The target is a helix-turn-helix transcriptional regulator from Bacillus infantis, or possibly one domain of it. The binder was a 79-residue minibinder with three helices.

Target sequence: MKLNQKRDYLRSRRKKRGLTQKQVADCLSISRELYAKIEGGTRNPGLKTAVKIADFFSIDVRKLIK

Starting binder: HNPSPEEEEEDEFRNFVLFLKALKKIKANPQPKEVERIIDEFIREVVRRRRAKGYSKKKIKKAAKESLELAKRVVKKLQ

The site comprised the target's Leu34, a loop from Arg43 to Gly46, the helix running from Leu47 through Asp55, and a stretch from Asp60 to Ile65. Its nonpolar residues included Leu47, Ala50, Val51, Val61, Leu64 and Ile65, while Arg43, Lys48, Asp55 and Arg62 supplied charge. The starting binder met this surface mainly with helices 1 and 3.

Each round made one mutation in the baseline, meaning the best design up to that point. All structures and effects described here came from computer models, and none was checked in the laboratory.

## Round 1: Glu6Asn

The binder's Glu6, early in helix 1, made a hydrogen bond from its backbone to the target's Arg43. Replacing it with asparagine was expected to hurt, and the mutation was dropped. The variant could not be placed reliably on the target. Since asparagine has the same backbone, the cost may have come from removing a negative charge near the arginine.

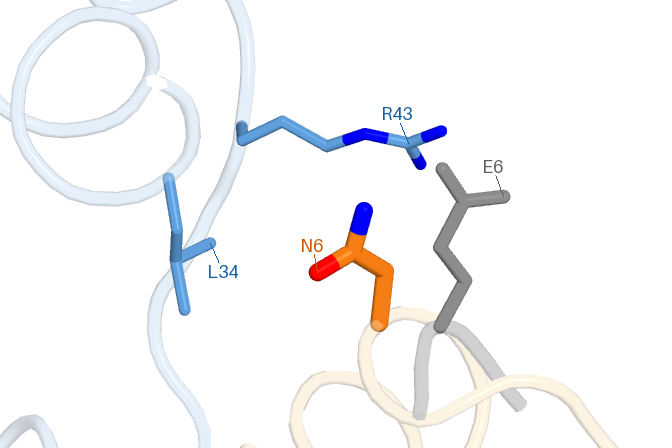
Glu6Asn beside the target's Leu34 and Arg43, with the old side chain in gray, the new one in orange and target residues in blue. The close-ups each come from a single predicted structure, whose polar contacts are dashed; only those that persist from model to model count as bonds in the text.

## Round 2: Glu12Asp

Further along helix 1, the binder's Glu12 rested against the target's Gly46 and shared a backbone-to-backbone hydrogen bond with Leu47. Shortening it to aspartate was expected to hurt badly, so glutamate stayed. No trustworthy binding mode emerged. Charge alone was evidently not enough. Aspartate reaches less far and favors helices less, either of which could have disturbed such a close approach of the two backbones.

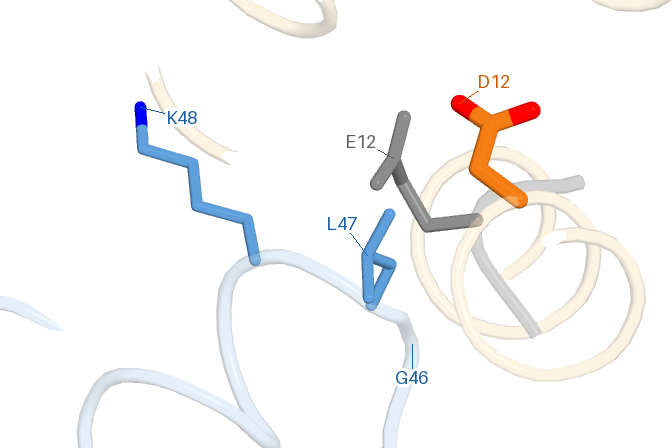
Glu12Asp, overlaid on the baseline pose, with the target's Gly46, Leu47 and Lys48.

## Round 3: Glu12Asn

The binder's Glu12, with the same contacts to the target's Gly46 and Leu47, was next changed to asparagine. A large setback was predicted, and the baseline stood. The model found no dependable arrangement for the pair. Asparagine shares aspartate's short reach and weak helix preference, which suggested that those properties mattered with or without a charge.

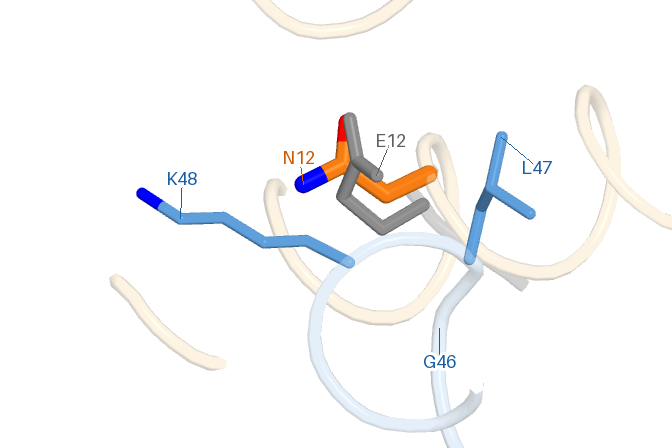
Glu12Asn superimposed on the baseline pose, near the target's Gly46, Leu47 and Lys48.

## Round 4: Leu78Ala

Near the end of helix 3, the binder's Leu78 only grazed the target's Arg62. Trimming it to alanine was expected to hurt and was not adopted. The resulting complex was uncertain. So light a contact did not readily explain the loss, though leucine may also have helped hold the binder's helices together.

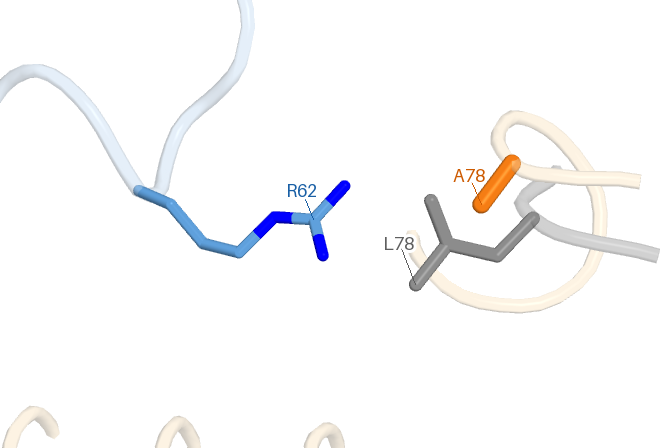
Leu78Ala next to the target's Arg62.

## Round 5: Arg73His

The binder's Arg73, on helix 3, formed a salt bridge with the target's Asp55. Histidine in its place was expected to help, and this design became the baseline. His73 hydrogen-bonded to Asp55 and also lay against it. A compact ring has less freedom to lose on binding than a long arginine, so it may have offered a snugger fit while still giving the carboxylate a polar partner.

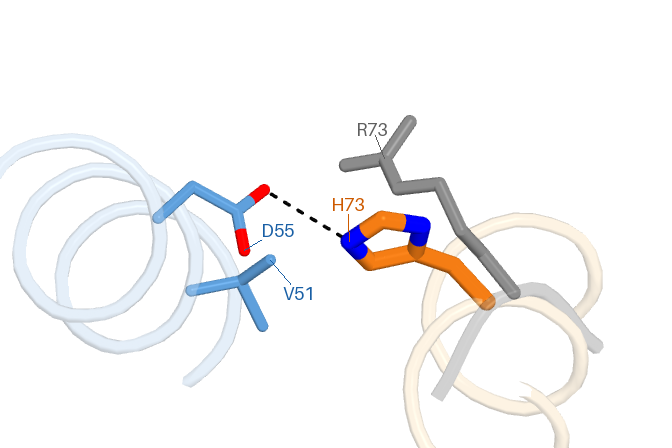
Arg73His with the target's Val51 and Asp55.

## Round 6: Leu23Met

On helix 1, the binder's Leu23 leaned on the target's Arg62. The change to methionine was expected to make little difference, and leucine was retained. Met23 had no consistent contact with the target. That implied that touching Arg62 from this position contributed little, and that another nonpolar side chain of similar size could serve about as well.

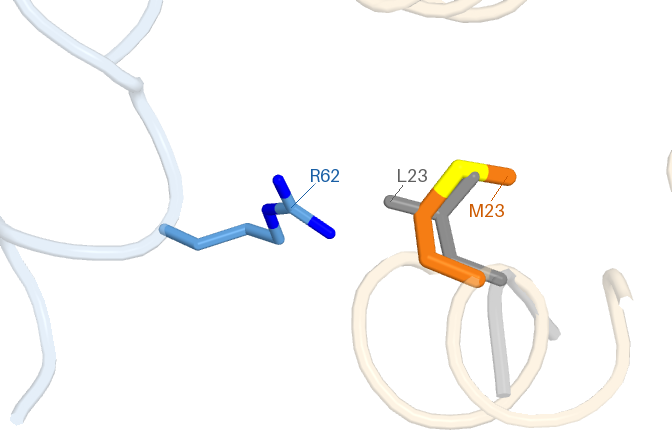
Leu23Met near the target's Arg62.

## Round 7: Leu23Gln

Glutamine was then tried in place of the binder's Leu23, the neighbor of the target's Arg62. This was expected to hurt severely and was discarded. The binder no longer had a well-defined placement. Methionine had given up the Arg62 contact without penalty, so polarity was the likelier problem, perhaps because an amide disrupted the binder's own hydrophobic packing.

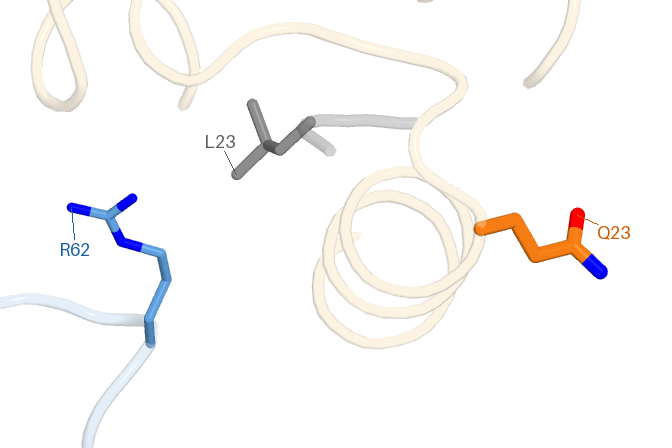
Leu23Gln laid over the baseline pose, with the target's Arg62.

## Round 8: Glu9Thr

The binder's Glu9, on helix 1, touched the target's Leu34 and hydrogen-bonded to both Thr49 and the backbone of Gly46. With threonine there, the expected harm was large, and the baseline was unchanged. No convincing complex was obtained. Threonine is short, neutral and branched close to the backbone, so it probably could not reach the groups that the glutamate had engaged.

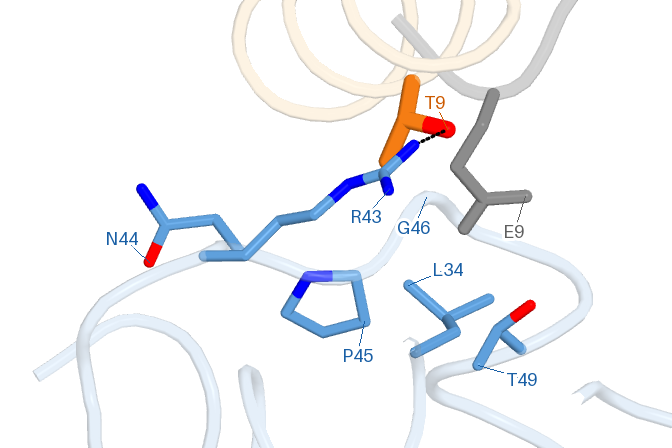
Glu9Thr among the target's Leu34, Arg43, Gly46 and Thr49.

## Round 9: Phe16Ile

The binder's Phe16 sat at the center of the helix 1 face, against the target's Pro45, Gly46, Leu47, Ala50, Val61, Leu64 and Ile65. Isoleucine was expected to hurt greatly, so phenylalanine remained. The variant's position on the target was unresolved. Although isoleucine is also hydrophobic, it likely lacked the length and flat surface needed to fill this pocket.

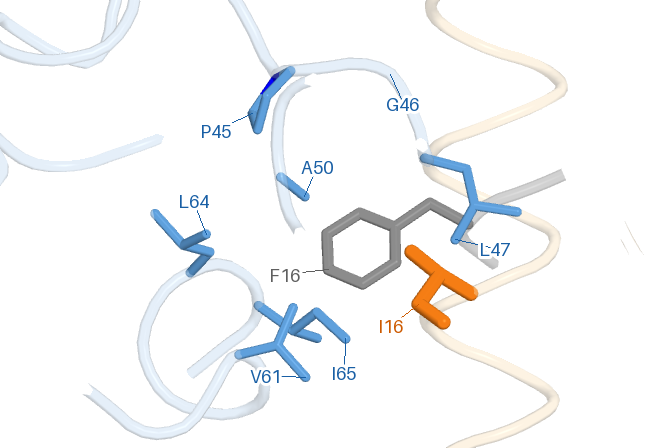
Phe16Ile surrounded by the target's Pro45, Gly46, Leu47, Ala50, Val61, Leu64 and Ile65.

## Round 10: Glu9Ala

Alanine replaced the binder's Glu9, which had contacted the target's Leu34, Gly46 and Thr49. The prediction was a steep decline, and the mutation was set aside. The model gave no reliable pose. Alanine suits helices well, so this result pointed more toward the missing carboxylate and its reach than toward a weakened helix.

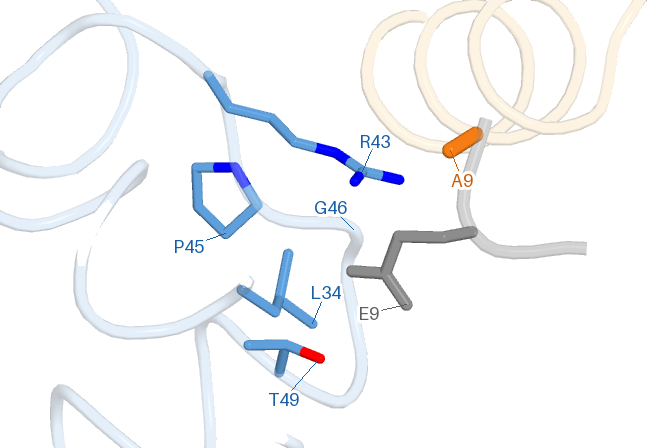
Glu9Ala overlaid on the baseline pose, with the target's Leu34, Arg43, Gly46 and Thr49.

## Round 11: Phe19Gln

The binder's Phe19, on helix 1, lay against the target's Leu47. Swapping it for glutamine was expected to do considerable harm, and the swap was not kept. The two chains had no credible docking arrangement. An amide is a poor partner for leucine, and it may have opened a gap in the nonpolar cover around Leu47.

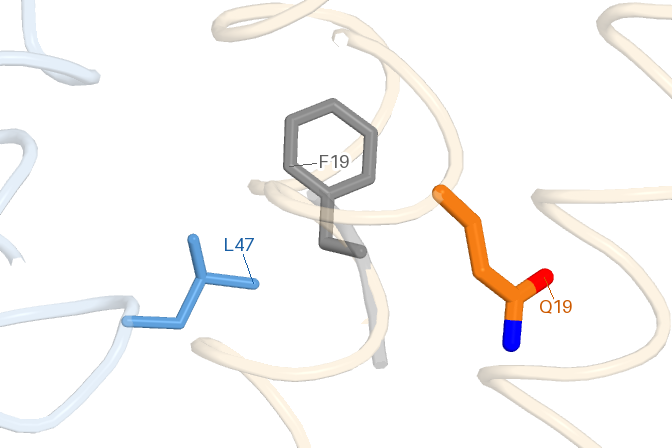
Phe19Gln superimposed on the baseline pose beside the target's Leu47.

## Round 12: Phe42Ala

From helix 2, the binder's Phe42 also reached the target's Leu47. Cutting it back to alanine was expected to hurt a great deal, leaving the baseline as it was. The complex could not be modelled with confidence. Removing the ring probably left a cavity, which could have affected both the seat for Leu47 and the packing between the binder's helices.

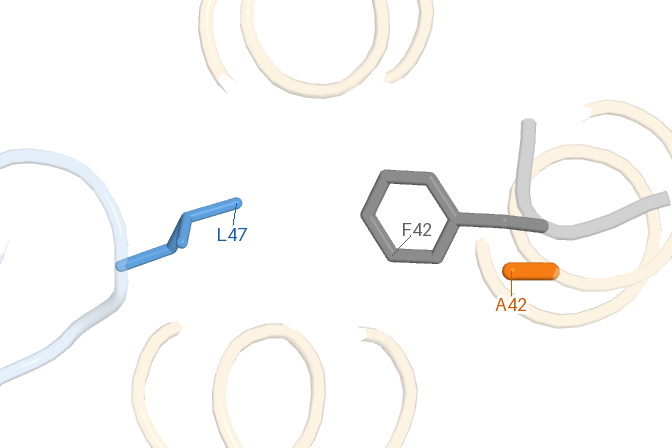
Phe42Ala and the target's Leu47.

## Round 13: Glu9Asp

Aspartate was substituted for the binder's Glu9, the partner of the target's Leu34, Gly46 and Thr49. It was expected to hurt markedly and was rejected.

Asp9 formed a salt bridge with the target's Arg43 in place of the old contacts, and the binder's Glu6 also settled against Arg43. Meanwhile, the binder's Glu12 lost its backbone hydrogen bond to Leu47, and Phe16 lost touch with the target's Pro45 and Gly46. Together with threonine and alanine, this suggested that position 9 needed glutamate's length to reach Gly46 and Thr49. The new salt bridge did not make up for what was lost.

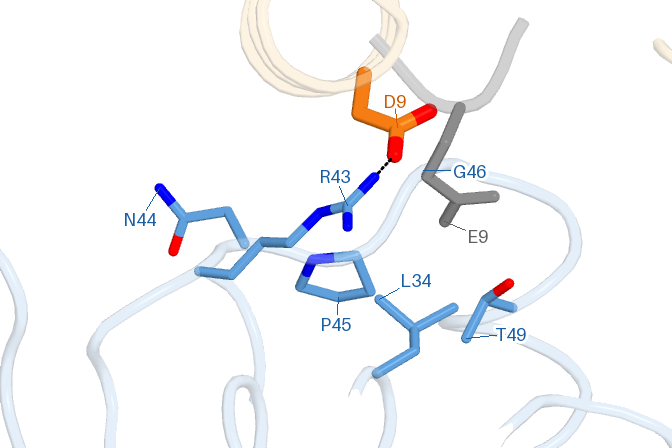
Glu9Asp with the target's Leu34, Arg43, Gly46 and Thr49.

## Round 14: Phe19Ile

The binder's Phe19, which rested on the target's Leu47, was changed to isoleucine. The mutation was expected to help, and it joined His73 in the new baseline.

Ile19 kept the contact with Leu47. Elsewhere, the binder's Glu9 came to touch the target's Arg43, and His73 reached Val51. The binder's Leu23 left Arg62, and its Lys77 lost a salt bridge to Asp55. Given the glutamine result, position 19 seemed to need nonpolar character but not an aromatic ring. The smaller side chain may have let the helices settle more comfortably around the target's Leu47.

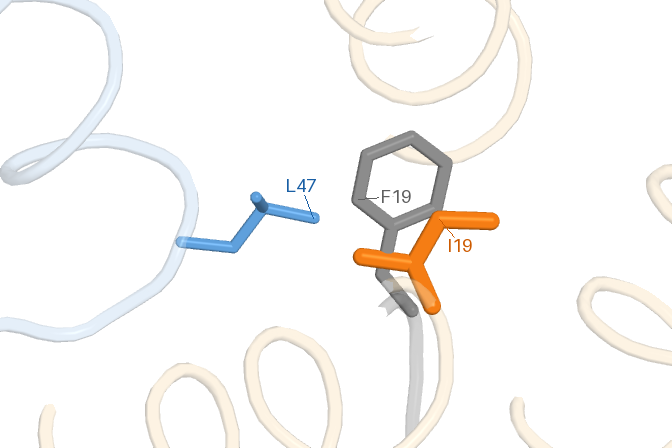
Phe19Ile against the target's Leu47.

## Round 15: Glu66Trp

On helix 3, the binder's Glu66 made only light contact with the target's Lys48 in this baseline, though the pair had formed a salt bridge in the starting design. Tryptophan was expected to hurt substantially, so glutamate was kept. No dependable pose was found. The mutation removed a negative charge near the lysine and added a bulky ring, and either could have been responsible.

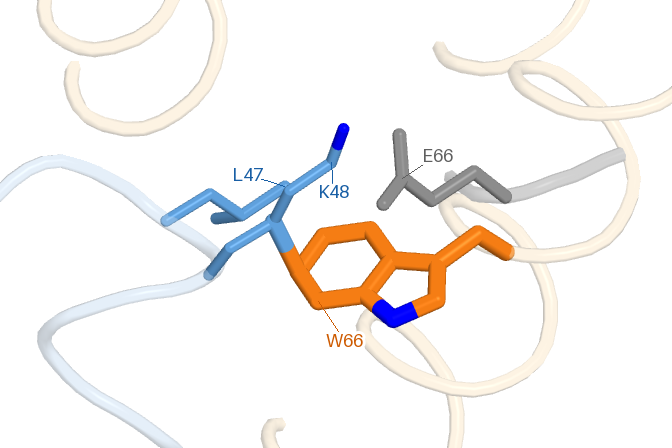
Glu66Trp near the target's Leu47 and Lys48.

## Round 16: Phe13Ile

The binder's Phe13, on helix 1, contacted the target's Met1, Asn44 and Ile65. Changing it to isoleucine was expected to hurt, and the baseline held.

Ile13 merely brushed the target's Asn44, Pro45 and Gly46. The binder's Glu9 gained a salt bridge to Arg43 but lost Leu34 and its hydrogen bond to Thr49, while the binder's Val17 parted from Ile65. The ring may have spanned the space between the target's loop and Ile65, keeping helix 1 aligned. As in round 13, a salt bridge from position 9 to Arg43 accompanied a poorer design.

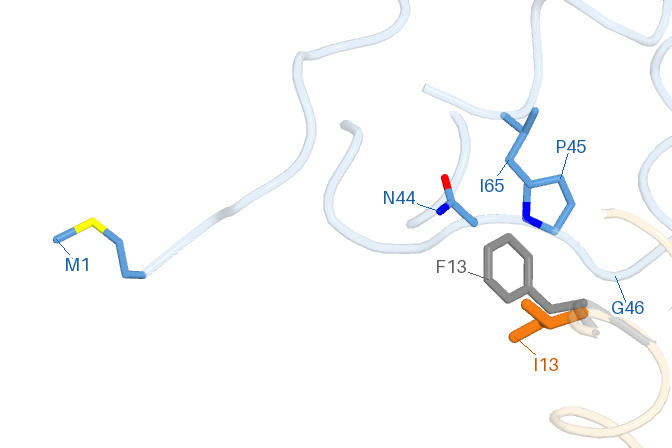
Phe13Ile with the target's Met1, Asn44, Pro45, Gly46 and Ile65.

## Round 17: Glu12Ser

In this baseline, the binder's Glu12 hydrogen-bonded to the backbone of the target's Lys48, in addition to touching Gly46 and pairing its backbone with Leu47. Serine was expected to hurt heavily and was not carried forward. The variant's placement was uncertain. Like aspartate and asparagine, serine is shorter and less helix-forming than glutamate, so it may have failed to support the close fit at the start of the target's helix.

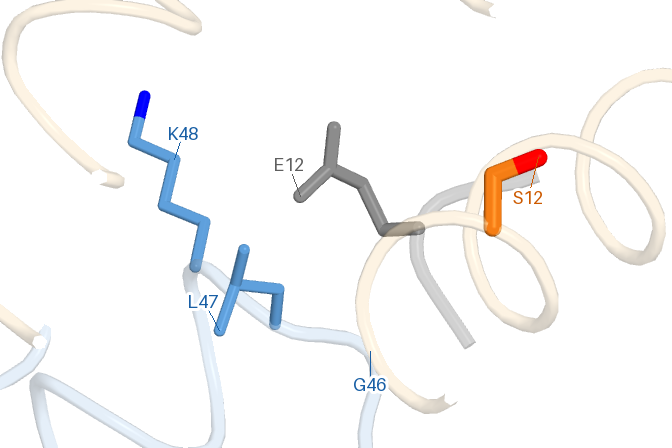
Glu12Ser laid over the baseline pose, with the target's Gly46, Leu47 and Lys48.

## Round 18: Glu12Asn

Asparagine was tried again at the binder's Glu12, now with Ile19 and His73 present and with the glutamate contacting the target's Gly46, Leu47 and Lys48. The expected damage was again large, and Glu12 stayed. There was no reliable complex, as in round 3. The preference for glutamate therefore seemed to be local, since it survived the changes elsewhere.

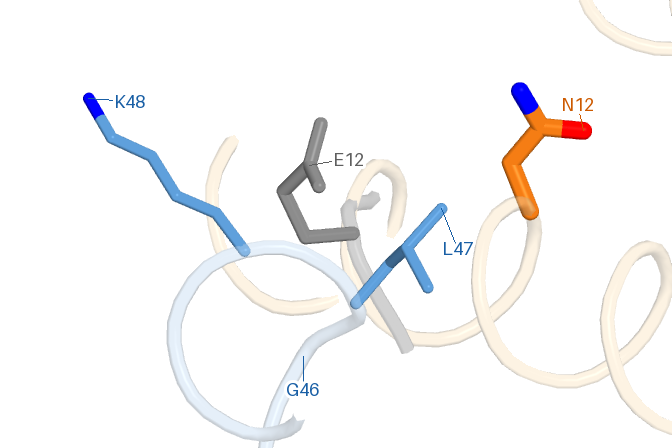
Glu12Asn overlaid on the baseline pose, beside the target's Gly46, Leu47 and Lys48.

## Round 19: Asn15Asp

The binder's Asn15, on helix 1, sat against the target's Leu47. Converting it to aspartate was expected to help, and the mutation entered the baseline.

Asp15 itself only skimmed Leu47. The binder's Glu9 gained packing on the target's Gly46, Phe13 on Pro45, and Phe42 on Leu47. In exchange, Glu12 lost its hydrogen bond to the Lys48 backbone, and Phe16 drew away from Pro45 and Gly46. These mixed shifts did not clearly explain the gain. One possibility was that the added negative charge suited the nearby Lys48 and the start of the target's helix, although no salt bridge from Asp15 appeared.

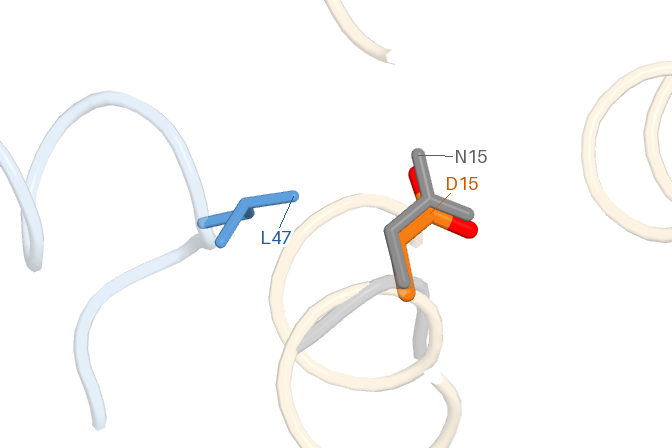
Asn15Asp beside the target's Leu47.

## The resulting design

The best design carried Asn15Asp, Phe19Ile and Arg73His. It was predicted to be far better than the starting binder, and its interface was modelled with confidence.

Final binder: HNPSPEEEEEDEFRDFVLILKALKKIKANPQPKEVERIIDEFIREVVRRRRAKGYSKKKIKKAAKESLELAKHVVKKLQ

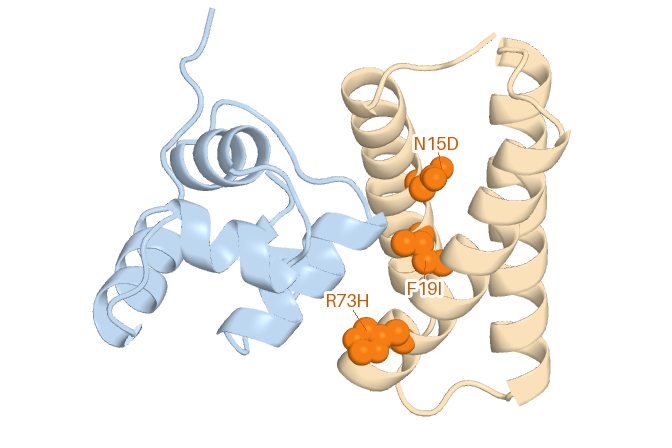
The whole final complex, with the target in pale blue, the binder in pale orange and the side chains that differ from the start as orange spheres.

## What the predictions favored

The predictions favored a hydrophobic center on the binder. Phe16 filled the pocket formed by the target's Leu47, Ala50, Val61, Leu64 and Ile65, while Phe13 covered Asn44, Pro45 and Ile65. Both did better than isoleucine. Around the target's Leu47, the preferred residues were isoleucine at binder position 19 and a large ring at position 42. The binder's Leu70 also covered Leu47, and its Val17 and Leu20 met Ile65, but these were never varied.

At the target's loop and the start of the following helix, the models preferred full-length glutamates. The binder's Glu9 hydrogen-bonded to Gly46 and Thr49, and Glu12 paired its backbone with Leu47. Around the edges, they favored the binder's Glu6 near Arg43, Glu66 opposite Lys48, aspartate at position 15, and His73 against Val51 and Asp55. The binder's Lys62 remained close to the target's like-charged Lys48, a possible repulsion that was not explored.

The changes to avoid were shorter side chains at binder positions 9 and 12, glutamine at 19 or 23, alanine at 42 or 78, asparagine at 6 and tryptophan at 66. Leu23 and Leu78 appeared to matter more than their modest target contacts suggested. Salt bridges alone were a poor guide to predicted binding, which favored a well-filled nonpolar center and close hydrogen bonding to the target's backbone.